Q: An exposed β-sheet poses an awkward chemical problem: greasy side chains lie among charged ones, and a binder has to cover the first kind without stranding the second away from water. The target here, acetolactate synthase, presents such a surface, and the binder is a nanobody.

The target sequence: MERYLLDIKADDKPVLLERVLRVIRHRGFIIKQVAATQNHESHVASVEIIVDSDRPITFITNQIEKLWDVRTVDVTKIARDQLPNNNLQQKVCA

The starting nanobody: EVQLVESGGGLVKPGGSLRLSCAASGFPVRNYIMAWFRQAPGKEREFVSAIFPLGSTLYVDSVKGRFTISRDNAKNSLYLQMNSLRAEDTAVYYCAAGTSGVRDLNNLAYWGQGTLVTVSS

Structure prediction before any mutation:
Amino acid sequence: MERYLLDIKADDKPVLLERVLRVIRHRGFIIKQVAATQNHESHVASVEIIVDSDRPITFITNQIEKLWDVRTVDVTKIARDQLPNNNLQQKVCA
Amino acid sequence: EVQLVESGGGLVKPGGSLRLSCAASGFPVRNYIMAWFRQAPGKEREFVSAIFPLGSTLYVDSVKGRFTISRDNAKNSLYLQMNSLRAEDTAVYYCAAGTSGVRDLNNLAYWGQGTLVTVSS
């Protein structure tokens, strides 16, 4: 099970968050945390979603990027517990 | 120029508390992924905690419930409140920062020089 942060910037539209969450739900990703804010002065919506999945993250990022109002989707892999084995693997990948 | 300066480390007995601070300059902390890492002697650097621009937080399981990450956007600072400290928490603690689009939290762009926390009888 891998964990990812999705950092989404989009136009500030009423149903944007619902559409993003629907894409994630339909693809079977587990939503762990959601934070969102809308700046009506700049007309920008910012969304942070933390998801867990055994499936490739591109299954949802490709779909989210296609939404009309979405400007960017940035993906960050979140490190697992590094004490047993993942810390050594992360160090090598640096 | 971006700088991160940690402070607040020291010697503390098991069960005690410390509060680490990280003063940031050259960027507003509210817009950045901010994180704490630690490195014990002879060990690999490990993730401790992160706070994301919109306020979501993460913790490594071994510190969950004992450590609290926070930030003060007005003082442009990051904090780590460490309670119920144990000998295995002994390490140099590093503040780290990066913008969205980093591949992995271990690859954050900016790092402080570290502050030593020693938990010992």
């Amino acid at each position: 099970m891998e964990r990812y942060l999705l950092d989404i910037k989009a136009d500030d539209k009423p149903v944007l968050l619902e559409r993003v969450l629907r894409v994630i739900r339909h693809r079977g990703f587990i939503i762990k945390q959601v934070a969102a804010t809308q700046n009506h002065e700049s007309h920008v919506a910012s969304v942070e979603i933390i998801v867990d999945s055994d499936r490739p993250i591109t299954f949802i990022t490709n779909q989210i990027e296609k939404l009309w109002d979405v400007r960017t989707v940035d993906v960050t892999k979140i490190a697992r517990d590094q004490l047993p084995n993942n810390n050594l693997q992360q160090k090598v990948c640096a | 120029e971006v700088q991160l300066v940690e402070s607040g480390g020291g010697l503390v007995k098991p069960g005690g508390s410390l509060r680490l601070s990280c003063a940031a300059s050259g960027f507003p902390v509210r817009n950045y992924i901010m994180a704490w890492f630690r490195q014990a002697p002879g060990k690999e650097r490990e993730f401790v905690s992160a706070i994301f621009p919109l306020g979501s937080t993460l913790y490594v399981d071994s510190v969950k419930g004992r450590f609290t990450i926070s930030r003060d956007n007005a003082k442009n600072s990051l904090y780590l409140q460490m309670n119920s400290l144990r000998a295995e928490d002994t390490a140099v603690y590093y503040c780290a920062a990066g913008t969205s689009g980093v591949r992995d939290l271990n690859n954050l762009a900016y790092w402080g020089q570290g502050t030593l926390v020693t938990v010992s009888s």

How should I read the comparisons?

A: Every structure and change in binding here is a computational prediction, not an experimental observation. Each variant is built on the best design so far, the baseline, and compared with it. Numbering runs sequentially along each chain, with no antibody scheme.

At the start, the binder's CDR2 loop lies across the sheet, around target residues A35, E48 and I50. Its CDR3 loop meets target D7 and the stretch from T76 to I78.

Q: What does D to N at position 104, in CDR3, do?

A: It is predicted to weaken binding. D104 only grazes target T76 and K77, yet with the neutral amide the nanobody has no reliable placement. The charge may matter, but these sparse contacts do not explain why.

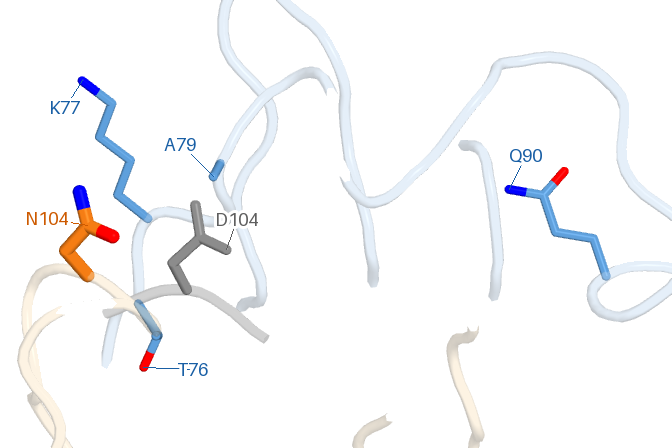
D to N at position 104, with the old side chain gray, the new one orange, and target T76, K77, A79 and Q90 blue. In every panel, a dashed line is a polar contact in that particular model; the description keeps to bonds found in a majority of the models.

Q: And L to Y at position 54, in CDR2?

A: The predicted effect is negative. L54 rests across two target strands, A35 to T37 and S46 to E48, and its backbone hydrogen-bonds to E48. With tyrosine, no convincing complex emerges, perhaps because the rigid ring is too large for that spot.

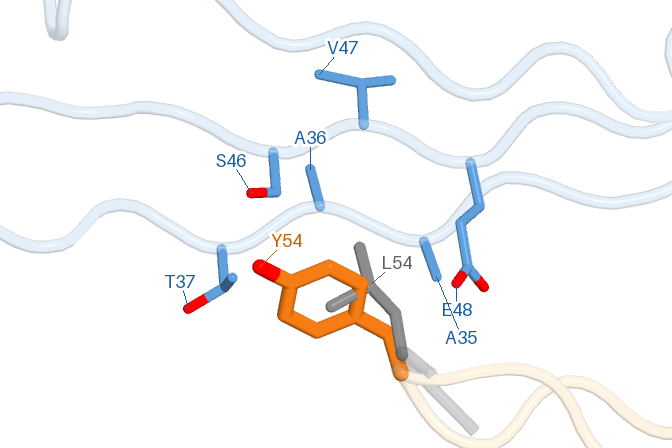
L to Y at position 54, overlaid on the baseline pose, with target A35 to T37 and S46 to E48.

Q: What about D to S at position 104?

A: This is expected to hurt. The aspartate's light touch on target T76 and K77 gives way to an uncertain binding mode. A small polar side chain is apparently no substitute either.

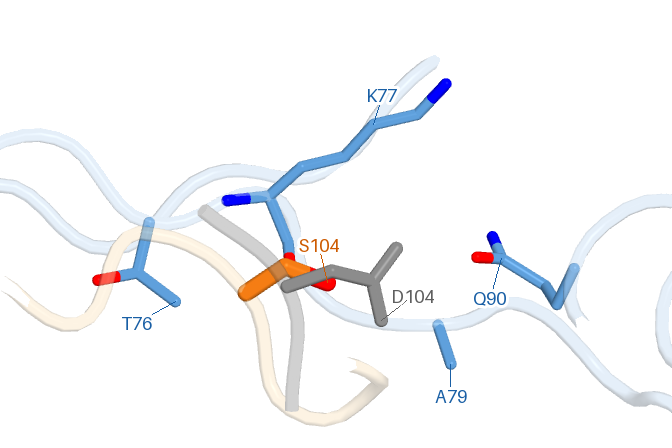
D to S at position 104, overlaid on the baseline pose, near target T76, K77 and A79.

Q: How does L to G at position 54 fare?

A: Glycine is predicted to weaken binding. It removes the side chain that covers the target around A35 and E48, and the nanobody finds no settled position. Together with tyrosine, this suggests a need for hydrophobic bulk of moderate size.

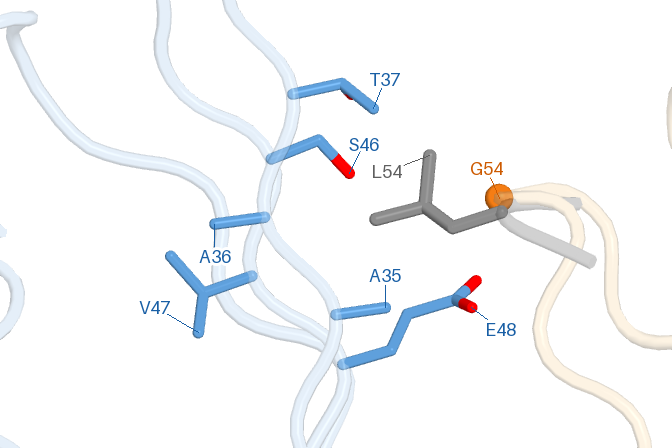
L to G at position 54, against target A35 to T37 and S46 to E48.

Q: What happens with L to I at position 105, in CDR3?

A: The predicted effect is neutral, so the baseline keeps leucine. Both isomers lie against target I78. Isoleucine adds a backbone-to-backbone hydrogen bond with target K77 and the pose shifts, but no net advantage follows.

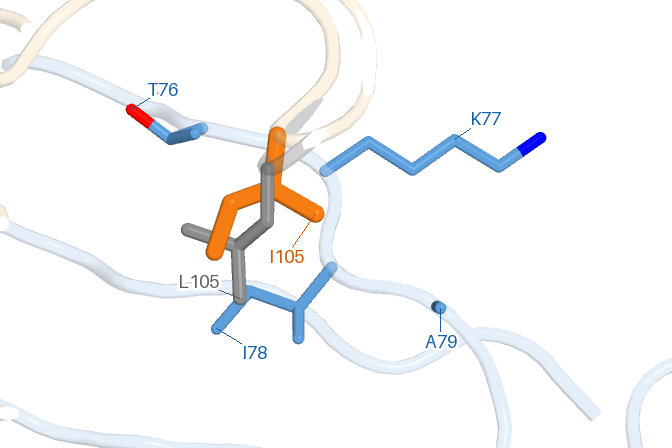
L to I at position 105, beside target T76, K77, I78 and A79.

Q: And I to F at position 33, in CDR1?

A: That edit is expected to hurt. I33 just reaches target L5, and with phenylalanine the complex is poorly defined. The ring might crowd neighbouring binder loops, though the contacts cannot establish that.

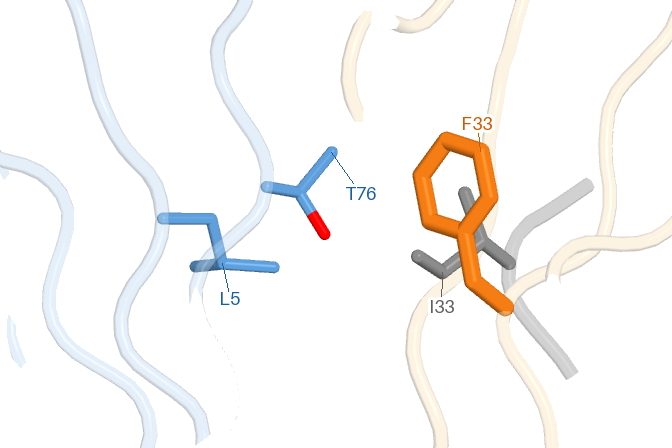
I to F at position 33, with target L5 and T76.

Q: What does F to K at position 52, in CDR2, do?

A: It is predicted to weaken binding. F52 covers target L5 and I50, whereas the lysine variant cannot be placed with confidence. A charged amine is probably a poor partner for two hydrocarbon side chains.

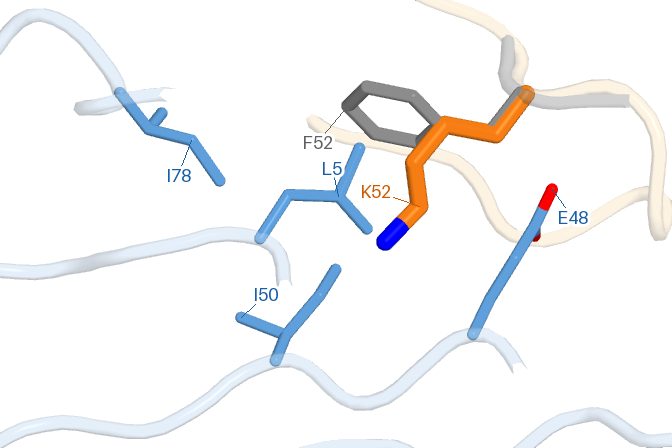
F to K at position 52, overlaid on the baseline pose, with target L5, E48, I50 and I78.

Q: And F to N at the same position?

A: The predicted effect is again negative. The ring's contact with target L5 and I50 is replaced by no dependable arrangement. Since asparagine is uncharged, the loss of a broad nonpolar face is the likelier shared cause.

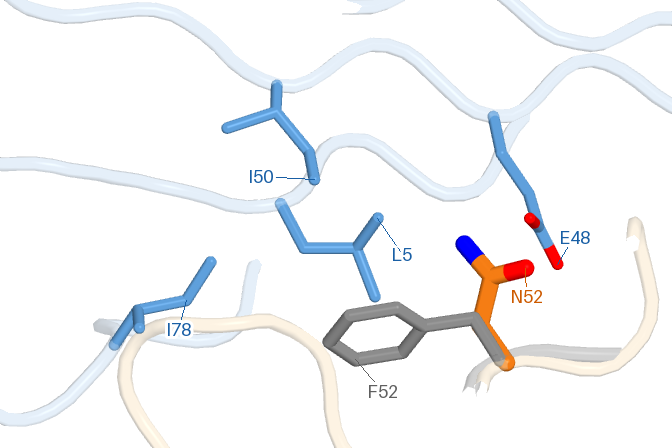
F to N at position 52, overlaid on the baseline pose, with target L5, E48, I50 and I78.

Q: What about F to K at position 52 together with L to T at position 105?

A: The pair is expected to hurt. It puts more polar residues where F52 meets target L5 and I50 and where L105 meets target I78, and the docking becomes uncertain. The lysine is unfavorable alone, so threonine's share is unknown.

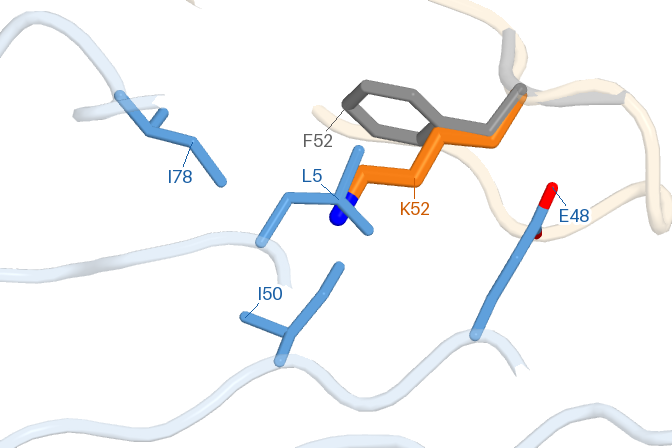
F to K at position 52, overlaid on the baseline pose, near target L5, I50 and I78.

Q: How about R to G at position 103 with L to W at position 105, both in CDR3?

A: Together they are predicted to weaken binding. In the baseline, R103 pairs its backbone with that of target K77, and L105 touches target I78. The variant has no clear bound structure. Glycine could loosen the loop or tryptophan could crowd it, but the two effects cannot be separated.

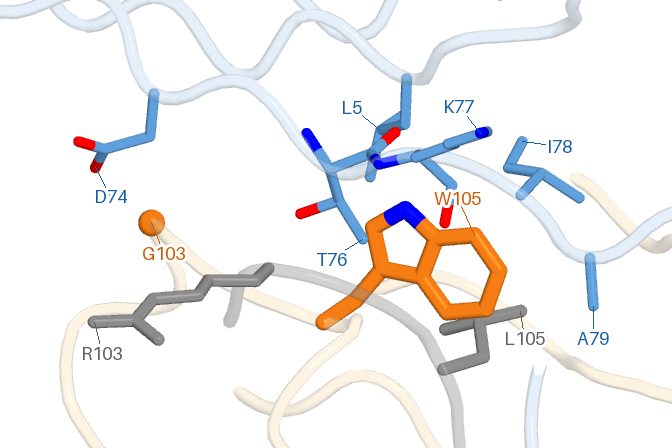
R to G at position 103 and L to W at position 105, overlaid on the baseline pose, with target T76 to A79.

Q: What does L to N at position 58, in CDR2, do?

A: On this baseline, the predicted effect is negative. L58 spans target I50 and I78, and asparagine leaves the nanobody without a trustworthy fit. This design seems to depend on that hydrophobic contact.

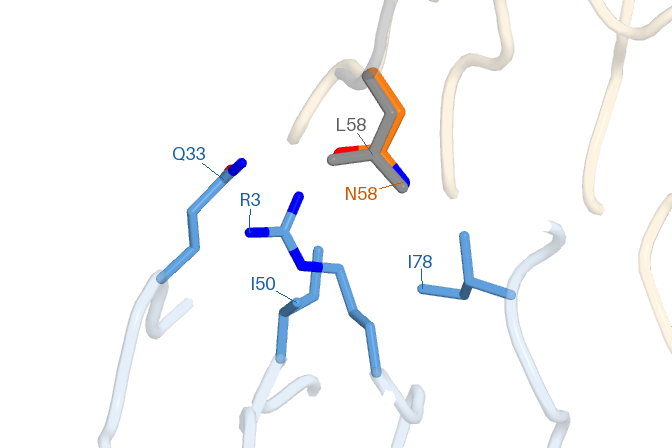
L to N at position 58, overlaid on the baseline pose, with target R3, Q33, I50 and I78.

Q: And L to S at position 105?

A: Serine is expected to hurt. Where leucine leans on target I78, the variant yields no well-defined interface. A short hydroxyl side chain presumably offers too little nonpolar surface.

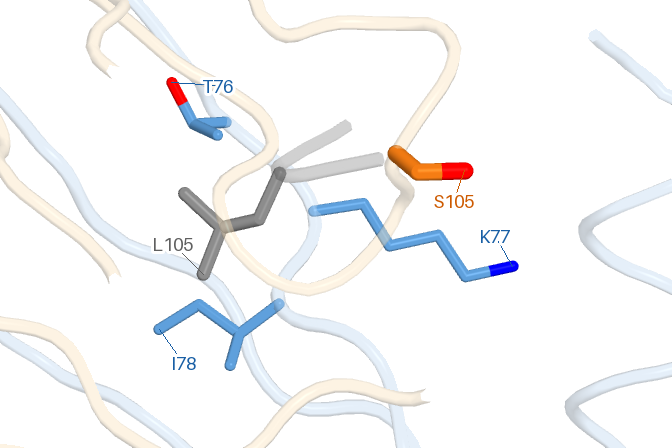
L to S at position 105, overlaid on the baseline pose, with target T76, K77 and I78.

Q: What happens with S to L at position 56, in CDR2?

A: It is predicted to strengthen binding greatly, and this variant becomes the baseline. Serine only skims target Q33, A35, E48 and I50. Leucine sits snugly against all of them and against V34, while binder P53 gains contact with target E48. The larger side chain probably fills a gap, burying nonpolar surface that includes the carbon stems of the glutamine and glutamate.

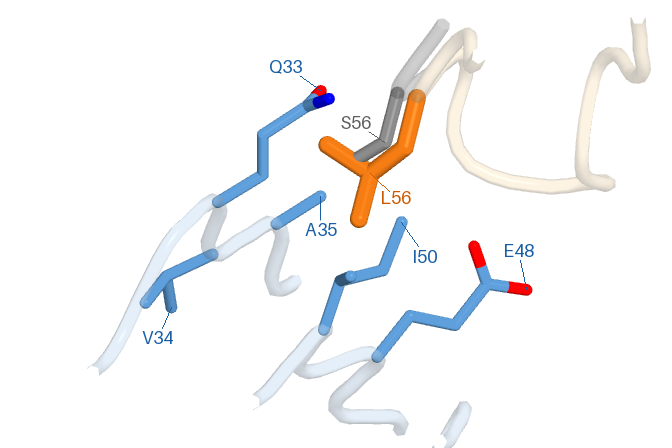
S to L at position 56, among target Q33, V34, A35, E48 and I50.

Q: With L56 in place, what does L to I at position 105 do?

A: Now the predicted effect is positive, and I105 joins the baseline. Leucine here touches target T76 and I78 and already has the backbone bond to K77. Isoleucine keeps the I78 and K77 interactions but leaves T76, and binder S100 gains a hydrogen bond to target D74. Branching closer to the backbone may adjust how CDR3 sits. Since the same edit is neutral on the starting design, its value appears to depend on context.

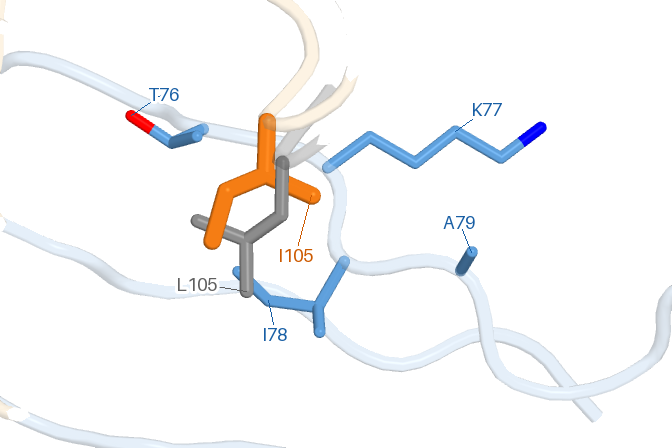
L to I at position 105, with target T76, K77, I78 and A79.

Q: And S to G at position 100, in CDR3?

A: That is expected to hurt badly. S100 sits against target D7 and hydrogen-bonds to D7 and D74, while its backbone bonds to target T76. With glycine, no credible pose remains. Losing the hydroxyl and making the loop more flexible could both contribute.

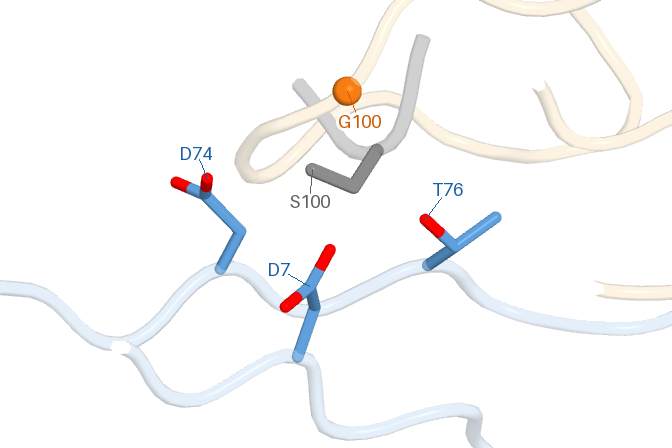
S to G at position 100, overlaid on the baseline pose, with target D7, D74 and T76.

Q: What about N to D at position 31, in CDR1?

A: Predicted binding is essentially unchanged, and N31 stays. Neither residue makes a lasting contact with the target. The bond from binder S100 to target D74 disappears, which suggests that this particular bond is dispensable.

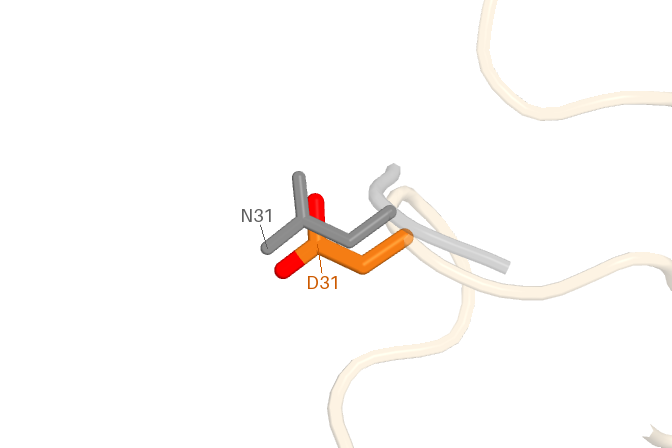
N to D at position 31, with no target residue near enough to draw.

Q: How does L to N at position 58 fare alongside G to K at position 101, in CDR3?

A: The combination is expected to help, and both edits enter the baseline. L58 lies against target R3, I50 and I78. Asparagine gives up I50, keeps I78, and hydrogen-bonds to R3 and to the backbone of target A79. Meanwhile, G101 hardly reaches target D74, whereas lysine lies against it and forms a salt bridge.

Asparagine alone is unfavorable on the starting design. It may be affordable now because binder L56 also covers target I50, or the lysine may outweigh its cost. No variant separates the two edits on this baseline.

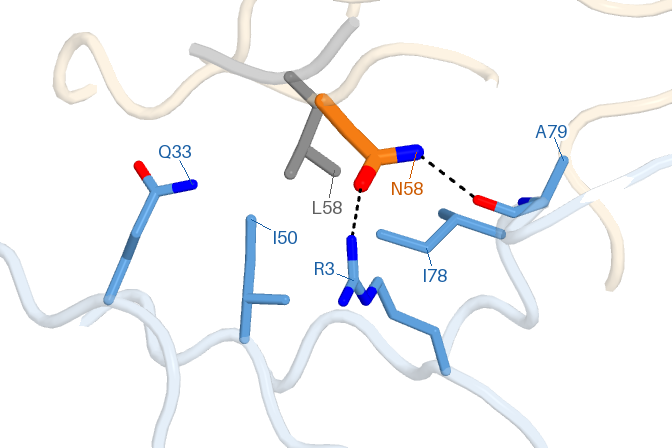
L to N at position 58, with target R3, Q33, I50, I78 and A79.

Q: What does D to P at position 104 do?

A: Proline is predicted to weaken binding, so D104 remains. The faint contact with target K77 persists and the one with T76 goes. Elsewhere, binder F47 gains contact with target I78, and binder I105 with target T76, so the contacts do not account for the decline. Proline's constrained backbone or the lost charge might.

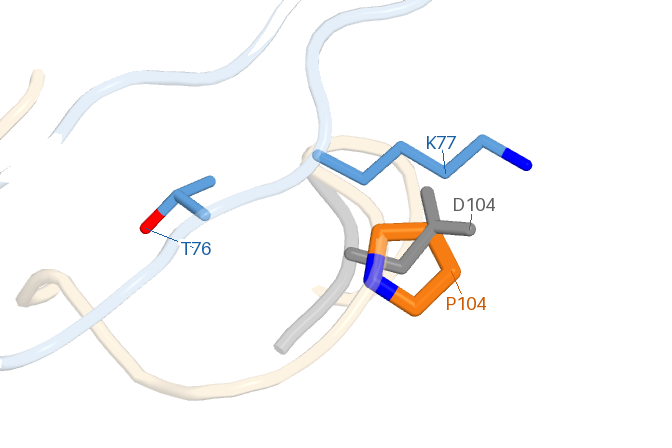
D to P at position 104, beside target T76 and K77.

Q: And I to Y at position 105?

A: The predicted effect is strongly negative, and the baseline keeps I105. Tyrosine preserves the backbone bond to target K77 and the contact with I78, and also reaches A79. Nothing there explains so large a drop, though the ring may fit less comfortably than a compact aliphatic group. Touching more of the target need not mean fitting it better.

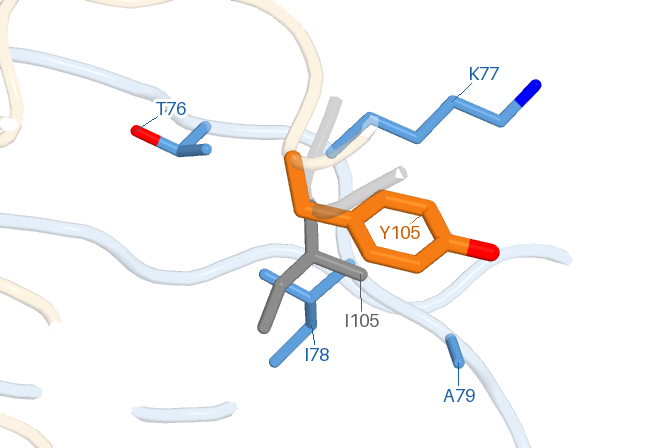
I to Y at position 105, with target T76, K77, I78 and A79.

Q: Which design comes out best overall?

A: The one carrying S to L at position 56, L to N at position 58, G to K at position 101 and L to I at position 105. It is predicted to bind far better than the start, with a confidently modelled interface.

Its sequence: EVQLVESGGGLVKPGGSLRLSCAASGFPVRNYIMAWFRQAPGKEREFVSAIFPLGLTNYVDSVKGRFTISRDNAKNSLYLQMNSLRAEDTAVYYCAAGTSKVRDINNLAYWGQGTLVTVSS

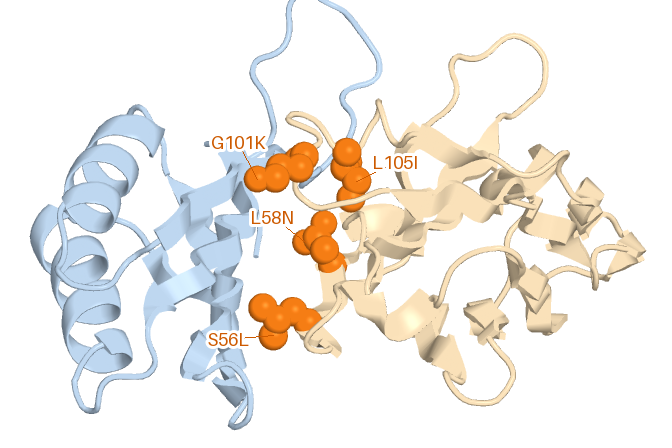
The whole final complex, with the target pale blue, the binder pale orange, and the side chains that differ from the start as orange spheres.

Q: So what does this target want from a binder?

A: The predictions favor a hydrophobic CDR2 spread over the sheet: an aromatic ring at 52 on target L5, I50 and I78, a leucine-sized group at 54 across the A35 and E48 strands, and leucine at 56 reaching target Q33 and I50. That edit at 56 brings the largest predicted gain.

Around this core they favor matched polar groups: serine at 100 facing target D7 and, as a pair, asparagine at 58 by target R3 with lysine at 101 by target D74. CDR3 holds target T76 and K77 through backbone hydrogen bonds, with a compact aliphatic residue at 105, preferably isoleucine, on target I78. Aspartate is preferred at 104, for reasons the contacts leave open.

They disfavor polar replacements at 52, glycine at 54 or 100, serine at 105, and bulky aromatic rings at 33, 54 or 105.